Student: The target is the bacterial ribonuclease VapC.

Target sequence: MTVFADSNVLVYAASGRPADAAKAVRARQIVREEKVVISFQVLQEFYANAVHPRKLALTRAQAAAYCRAWLAFPVAPLGAGTFVRTLETAMRYRISHWDAAILAAALESGCRIVYSEDLNHGQDYGGVRVENPFRSS

Starting minibinder: GGKKISEEEFAALVDRLFELVRRARGVSEEELRRAEEEIREKLRELLEEYDDEDFDQFFFIFEIAFKQVLRRAEDEEER

Predicted structure:
Amino acid sequence: MTVFADSNVLVYAASGRPADAAKAVRARQIVREEKVVISFQVLQEFYANAVHPRKLALTRAQAAAYCRAWLAFPVAPLGAGTFVRTLETAMRYRISHWDAAILAAALESGCRIVYSEDLNHGQDYGGVRVENPFRSS
Amino acid sequence: GGKKISEEEFAALVDRLFELVRRARGVSEEELRRAEEEIREKLRELLEEYDDEDFDQFFFIFEIAFKQVLRRAEDEEER
Repeated sequence: MTVFADSNVLVYAASGRPADAAKAVRARQIVREEKVVISFQVLQEFYANAVHPRKLALTRAQAAAYCRAWLAFPVAPLGAGTFVRTLETAMRYRISHWDAAILAAALESGCRIVYSEDLNHGQDYGGVRVENPFRSS
Repeated sequence: GGKKISEEEFAALVDRLFELVRRARGVSEEELRRAEEEIREKLRELLEEYDDEDFDQFFFIFEIAFKQVLRRAEDEEER
């Protein structure tokens, strides 16, 4: 099954923080076992969180190495059509532009599921269902 | 091991890792699985002087990067 992964999945997969241990195990399972798709936005958000002193606090070299690994996954292309869909999605569901961009990228990639902790679990956004894989822990 | 890796050493090892992954392209899925185990053993030897967190981090990065080489090899065999 192909899933679109939001940046928080990648952040947990790269986390060595004890408080994240259970979510890190689940996130690493997802990236190991599922056919994962991401977007350029997901990579940029991952990098920002990876180097942030209050998040993962990784060095630039460490964060870049993870990004190089994540680039092994298909990266959803961005085009004018994706941007129009982002605008429509944000207006229709009254969500932020950046959340709508994640959903638009997932739709353009043909994914039916987005794994995310930050979007509304169980909601369908025009053919893409959001699932929070961390709820049971 | 317990030695802390410098940022320069880390970057150099990452470059070597991705070079190994790149050279693995174009071989059969079965050959890639054997190559994966050999590379894993070599990384264990290269990283044995560094602490376990640096070791585990490199292995996870390698595992993810190599997974896509395996997936690509599967697709090419279907032709």

All structures and binding effects here are predictions from modelled interfaces, not measurements.

Can F18Q/I61R/A65G in the binder be regarded as beneficial for predicted binding?

Tutor: No, it is predicted to be highly detrimental, and no reliable pose emerges. Binder F18 originally rests on target R68 and A69, and binder I61 on target A65 and Y66. Polar replacements probably suit this surface poorly, while glycine may weaken helix 3.

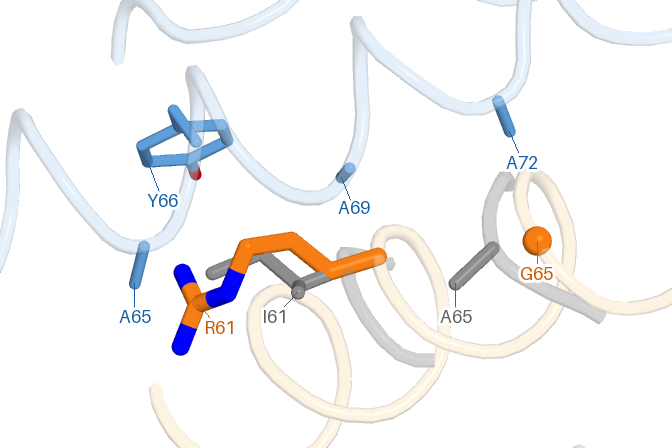
I61R/A65G near target A65, Y66, A69 and A72, with old side chains gray, new ones orange and target residues blue. In every panel, a dashed line is a polar contact in that particular model; the text goes by what most predictions agree on, which may be fewer bonds.

Student: Is binding expected to be better with D15E/F18Y/D54L?

Tutor: Yes, better in the prediction, making this the incumbent. E15 keeps the salt bridge to target R68, Y18's added hydroxyl allows a hydrogen bond to target A69's backbone, and position 54 makes no lasting contact. No single mutation can take the credit.

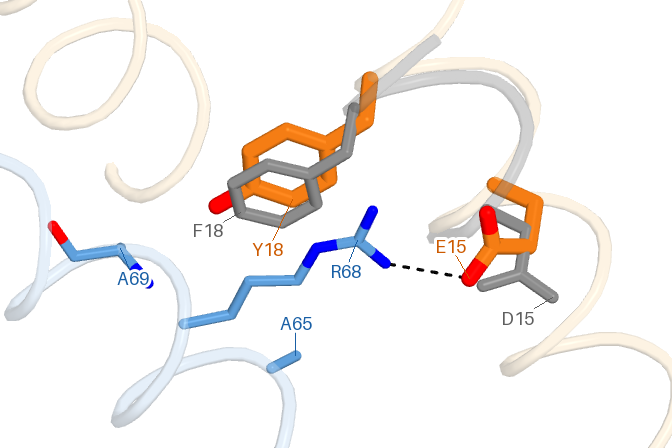
D15E/F18Y near target A65, R68 and A69.

Student: Does F10Y/E15Q/E63K gain or lose predicted affinity against the incumbent?

Tutor: It loses predicted affinity. Y10 still covers target A61, Q62 and A65, but the salt bridges to target R68 and R32 disappear. Removing both acidic partners is the likely cost.

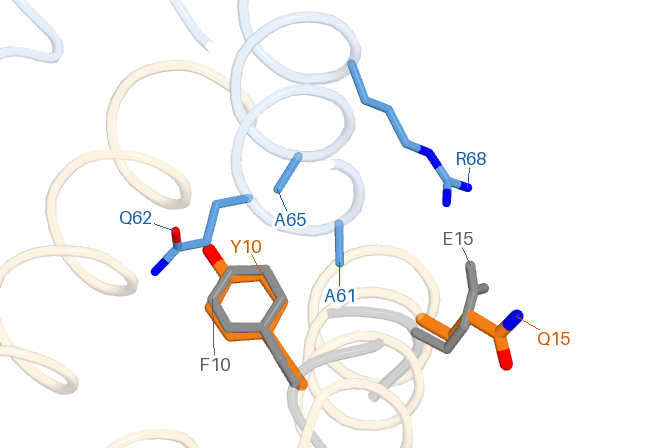
F10Y/E15Q near target A61, Q62, A65 and R68.

Student: Is E15D/I61L modelled as a tighter or a looser binder?

Tutor: Looser, as modelled. D15 still pairs with target R68, and L61 still meets target A65 and Y66, so the contacts leave the loss unexplained.

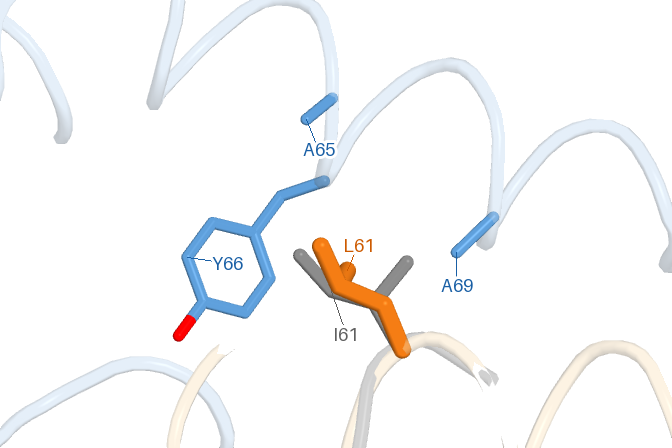
I61L near target A65, Y66 and A69.

Student: Can E15W/F60D/R71L be expected to out-bind the incumbent?

Tutor: No, it is predicted to fall far short, with no dependable pose. Binder F60, on helix 3, normally nestles among target A13, R28, V31, R32, Y66 and W70. A small, charged aspartate probably cannot fill that pocket, and E15W also removes a salt-bridge partner.

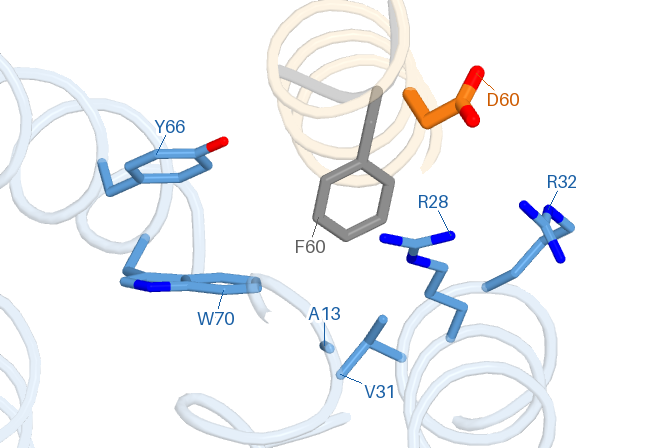
F60D near target A13, R28, V31, R32, Y66 and W70.

Student: Does Q57M/A65V count as beneficial in the predictions?

Tutor: Yes, it benefits predicted binding and becomes the incumbent. On helix 3, M57 reaches target Q62 as well as Y66, and V65 meets target A69, where alanine had no stable contact. The added nonpolar packing plausibly outweighs the loss of two hydrogen bonds from helix 1.

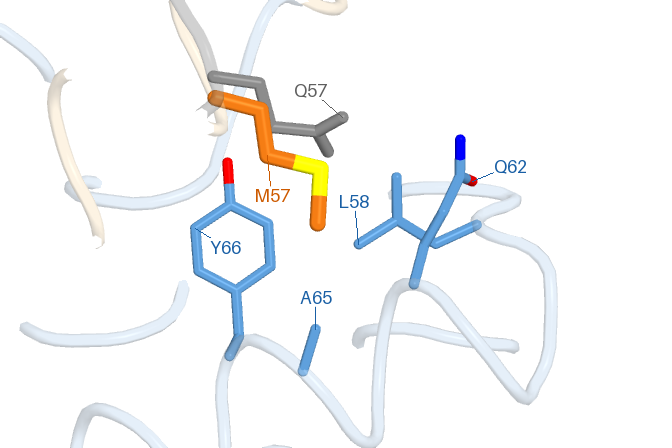
Q57M near target L58, Q62, A65 and Y66.

Student: Does E15D/E48A/Y50F gain or lose computed affinity?

Tutor: Neither; computed affinity is roughly conserved, and the incumbent stays. The shorter D15 only grazes target R68, suggesting that this salt bridge is dispensable here. Binder positions 48 and 50 make no steady contact before or after.

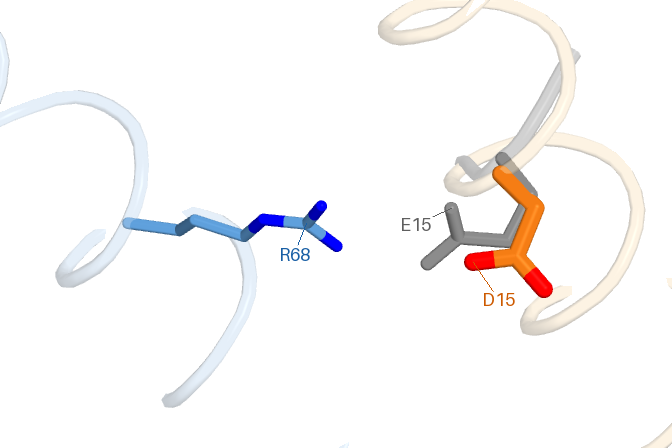
E15D near target R68.

Student: Is Y18N/F60V predicted to be tighter or looser?

Tutor: Much looser by prediction, with no convincing placement. The binder gives up one ring against target R68 and another in the pocket by target Y66 and W70. The smaller replacements probably cover too little surface.

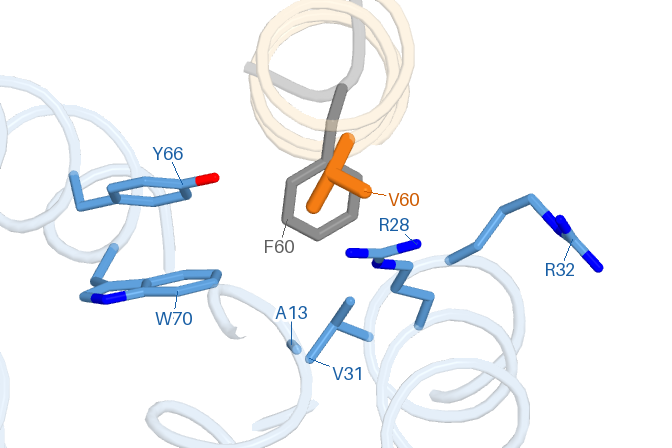
F60V near target A13, R28, V31, R32, Y66 and W70.

Student: Can E15D/I61L, made on the current incumbent, out-bind it in the model?

Tutor: No, its predicted binding falls short. D15 keeps the salt bridge, but L61 loses isoleucine's contact with target A69, and binder K67 lets go of target R32. Since E15D appears in a neutral mutant, leucine's different branching is the likelier cause.

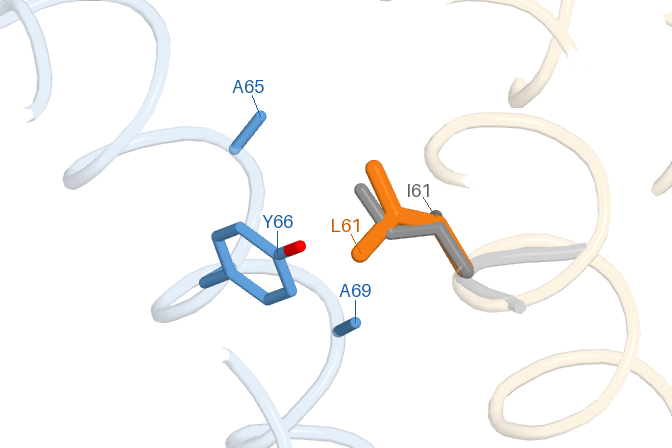
I61L beside target A65, Y66 and A69.

Student: Can I61L/F66M be considered beneficial for modelled binding?

Tutor: No, it is modelled as strongly detrimental. L61 keeps the same partners, and binder K67 loses its hydrogen bond to target R32, which hardly explains so large a drop. Binder position 66 has no regular target contact, so methionine might instead disturb the binder's own packing.

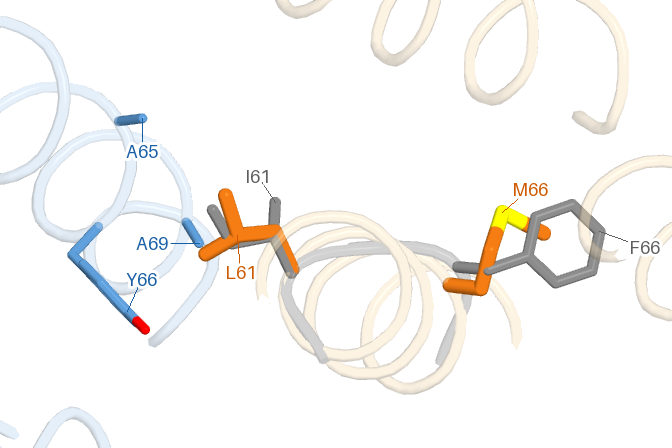
I61L/F66M with target A65, Y66 and A69.

Student: Is predicted binding better with F60W/I64F?

Tutor: No, it is predicted to be far worse. F64 adds target A69 and W70 to isoleucine's contacts, but W60 loses target A13, and binder I61 loses target A69. The larger rings may keep helix 3 from seating properly.

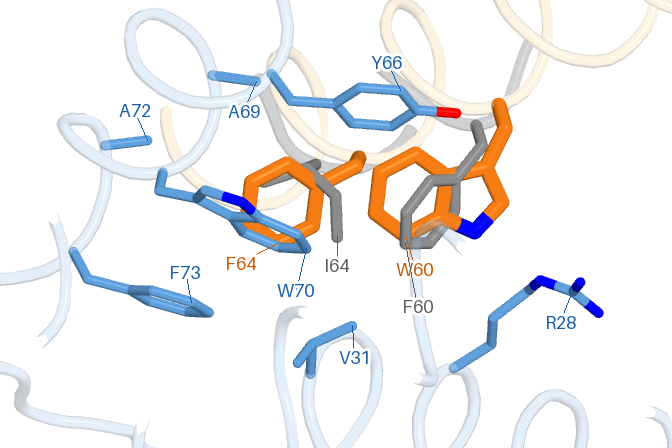
F60W/I64F near target R28, V31, Y66, A69, W70 and F73.

Student: Does E15V/M57W/V65L gain or lose modelled affinity?

Tutor: It loses a great deal of modelled affinity and has no trustworthy pose. Valine cannot form a salt bridge with target R68, and the bulkier residues may crowd target Q62, Y66 and A69, where binder M57 and V65 fit.

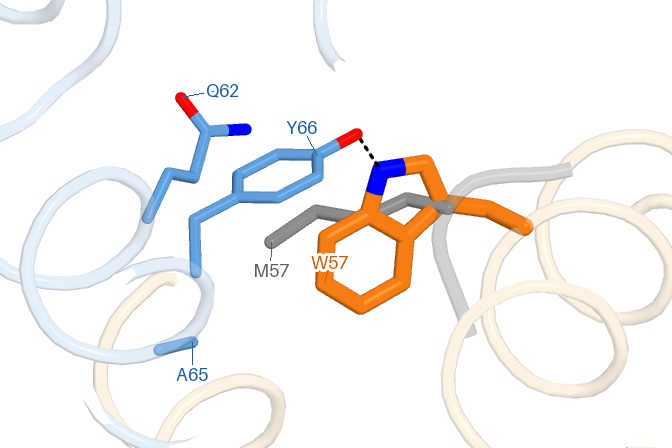
M57W near target Q62, A65 and Y66.

Student: Is F10L/E15D/F60V expected to bind more tightly or more loosely?

Tutor: Far more loosely, by prediction. V60 retains only target R28 from the whole pocket, and L10 loses target A65. D15 keeps its salt bridge, but binder E63 loses its own. Shrinking both rings probably sacrifices too much packing.

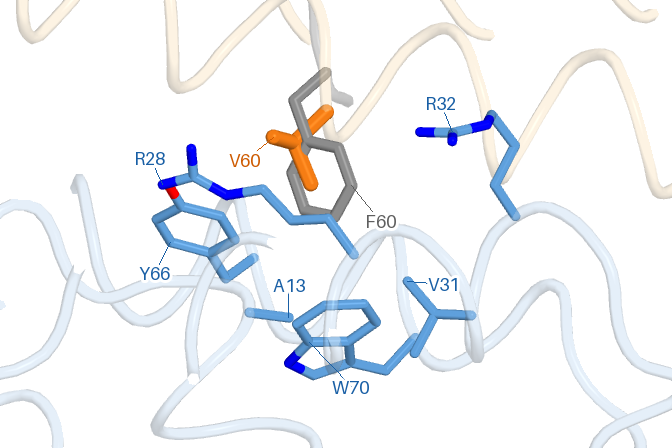
F60V with target A13, R28, V31, R32, Y66 and W70.

Student: Can V14A/Y18F/F59M out-bind the incumbent in the predictions?

Tutor: Yes, it is predicted to, and it becomes the incumbent. A14 only brushes the target, as valine does, F18 stays against target R68, and position 59 still has no firm contact. Elsewhere, binder E7 regains a hydrogen bond to target A61, while binder F60 and I64 pick up target R32 and A69, respectively. The benefit may therefore come indirectly, through better seating.

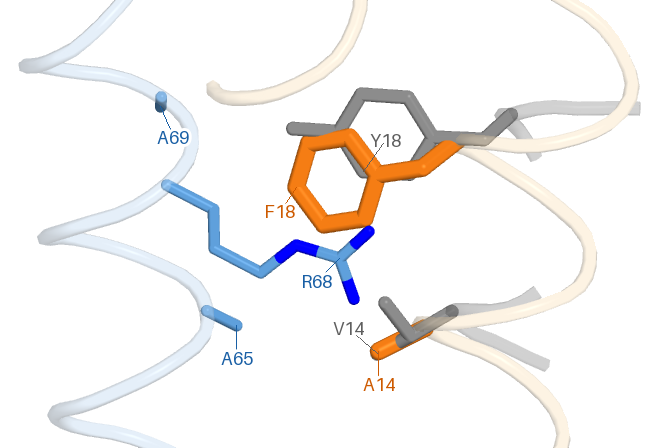
V14A/Y18F near target A65, R68 and A69.

Student: Is F18W/F60M/E63L beneficial for computed binding?

Tutor: No, it is computed to be very detrimental. W18 still lies against target R68, but M60 keeps only target R28 and Y66, and L63 forfeits the salt bridge to target R32. A flexible nonpolar chain seems a poor substitute for the ring in this pocket.

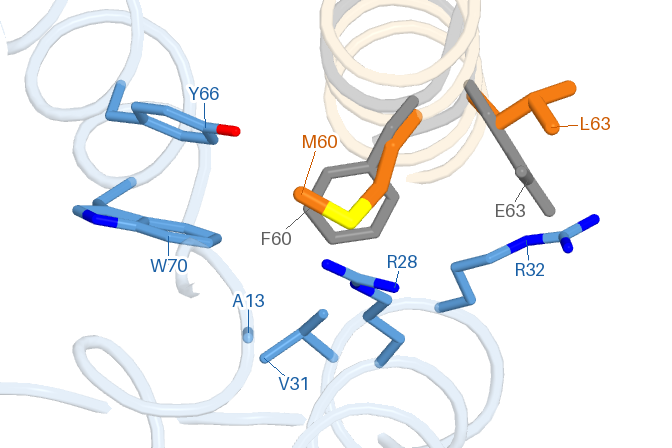
F60M/E63L near target A13, R28, V31, R32, Y66 and W70.

Student: Does the model show better binding with F18E/F60E/Q68H?

Tutor: No, far worse in the model. The pose shifts, with E18 bridging to target R68, E60 to target R28 and R32, and H68 hydrogen-bonding to the target backbone at V31 and E34. These polar gains apparently cannot repay the lost aromatic packing.

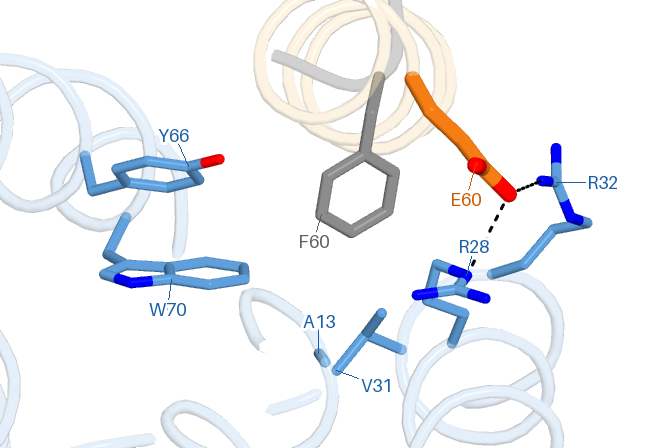
F60E near target A13, R28, V31, R32, Y66 and W70.

Student: Does E7L/K67Y/R71Q gain or lose predicted affinity?

Tutor: It loses predicted affinity heavily, and its placement is uncertain. Binder E7, K67 and R71 ordinarily hydrogen-bond to the backbone of target A61, R32 and E34, respectively. The replacements may lack the chemistry or reach to secure these edges.

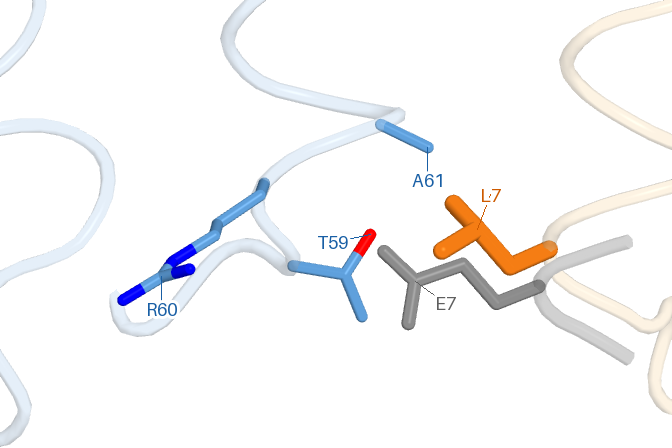
E7L near target T59, R60 and A61, with the mutant overlaid on the incumbent's pose.

Student: Which design comes out best overall?

Tutor: The one that accumulates D15E/F18Y/D54L, Q57M/A65V and V14A/Y18F/F59M, with position 18 returning to phenylalanine. It is predicted to bind far better than the start, through a confidently modelled interface.

Final sequence: GGKKISEEEFAALAERLFELVRRARGVSEEELRRAEEEIREKLRELLEEYDDELFDMFMFIFEIVFKQVLRRAEDEEER

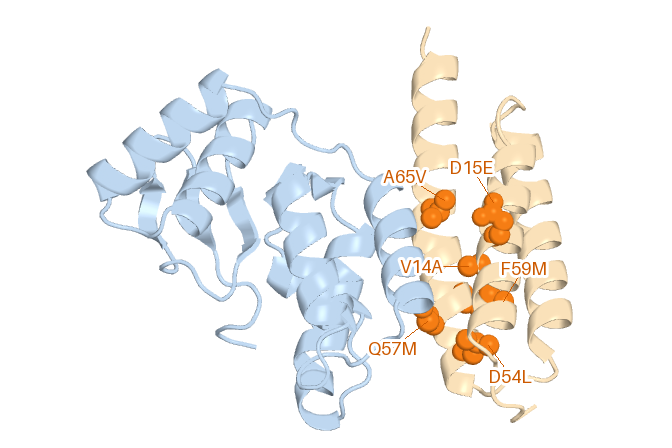
The final complex, with the target pale blue, the binder pale orange and side chains that differ from the start as orange spheres.

Student: What does this target want from a binder?

Tutor: The predictions favor a closely fitted nonpolar face on binder helix 3. Phenylalanine at 60 fills the pocket by target V31, Y66 and W70, flanked by isoleucines at 61 and 64, with binder M57 and V65 extending the patch. On helix 1, they favor F10 and a phenylalanine or tyrosine at 18.

Around that core, they favor acids at binder 63 and, less strictly, 15, facing target R32 and R68, with binder E7, K67 and R71 reaching the target backbone.

Because the mutations come in groups, individual preferences remain inferences. Still, the predictions argue against shrinking, enlarging or charging binder F60, placing leucine or arginine at 61, overfilling the neighboring positions, and trading core packing for salt bridges.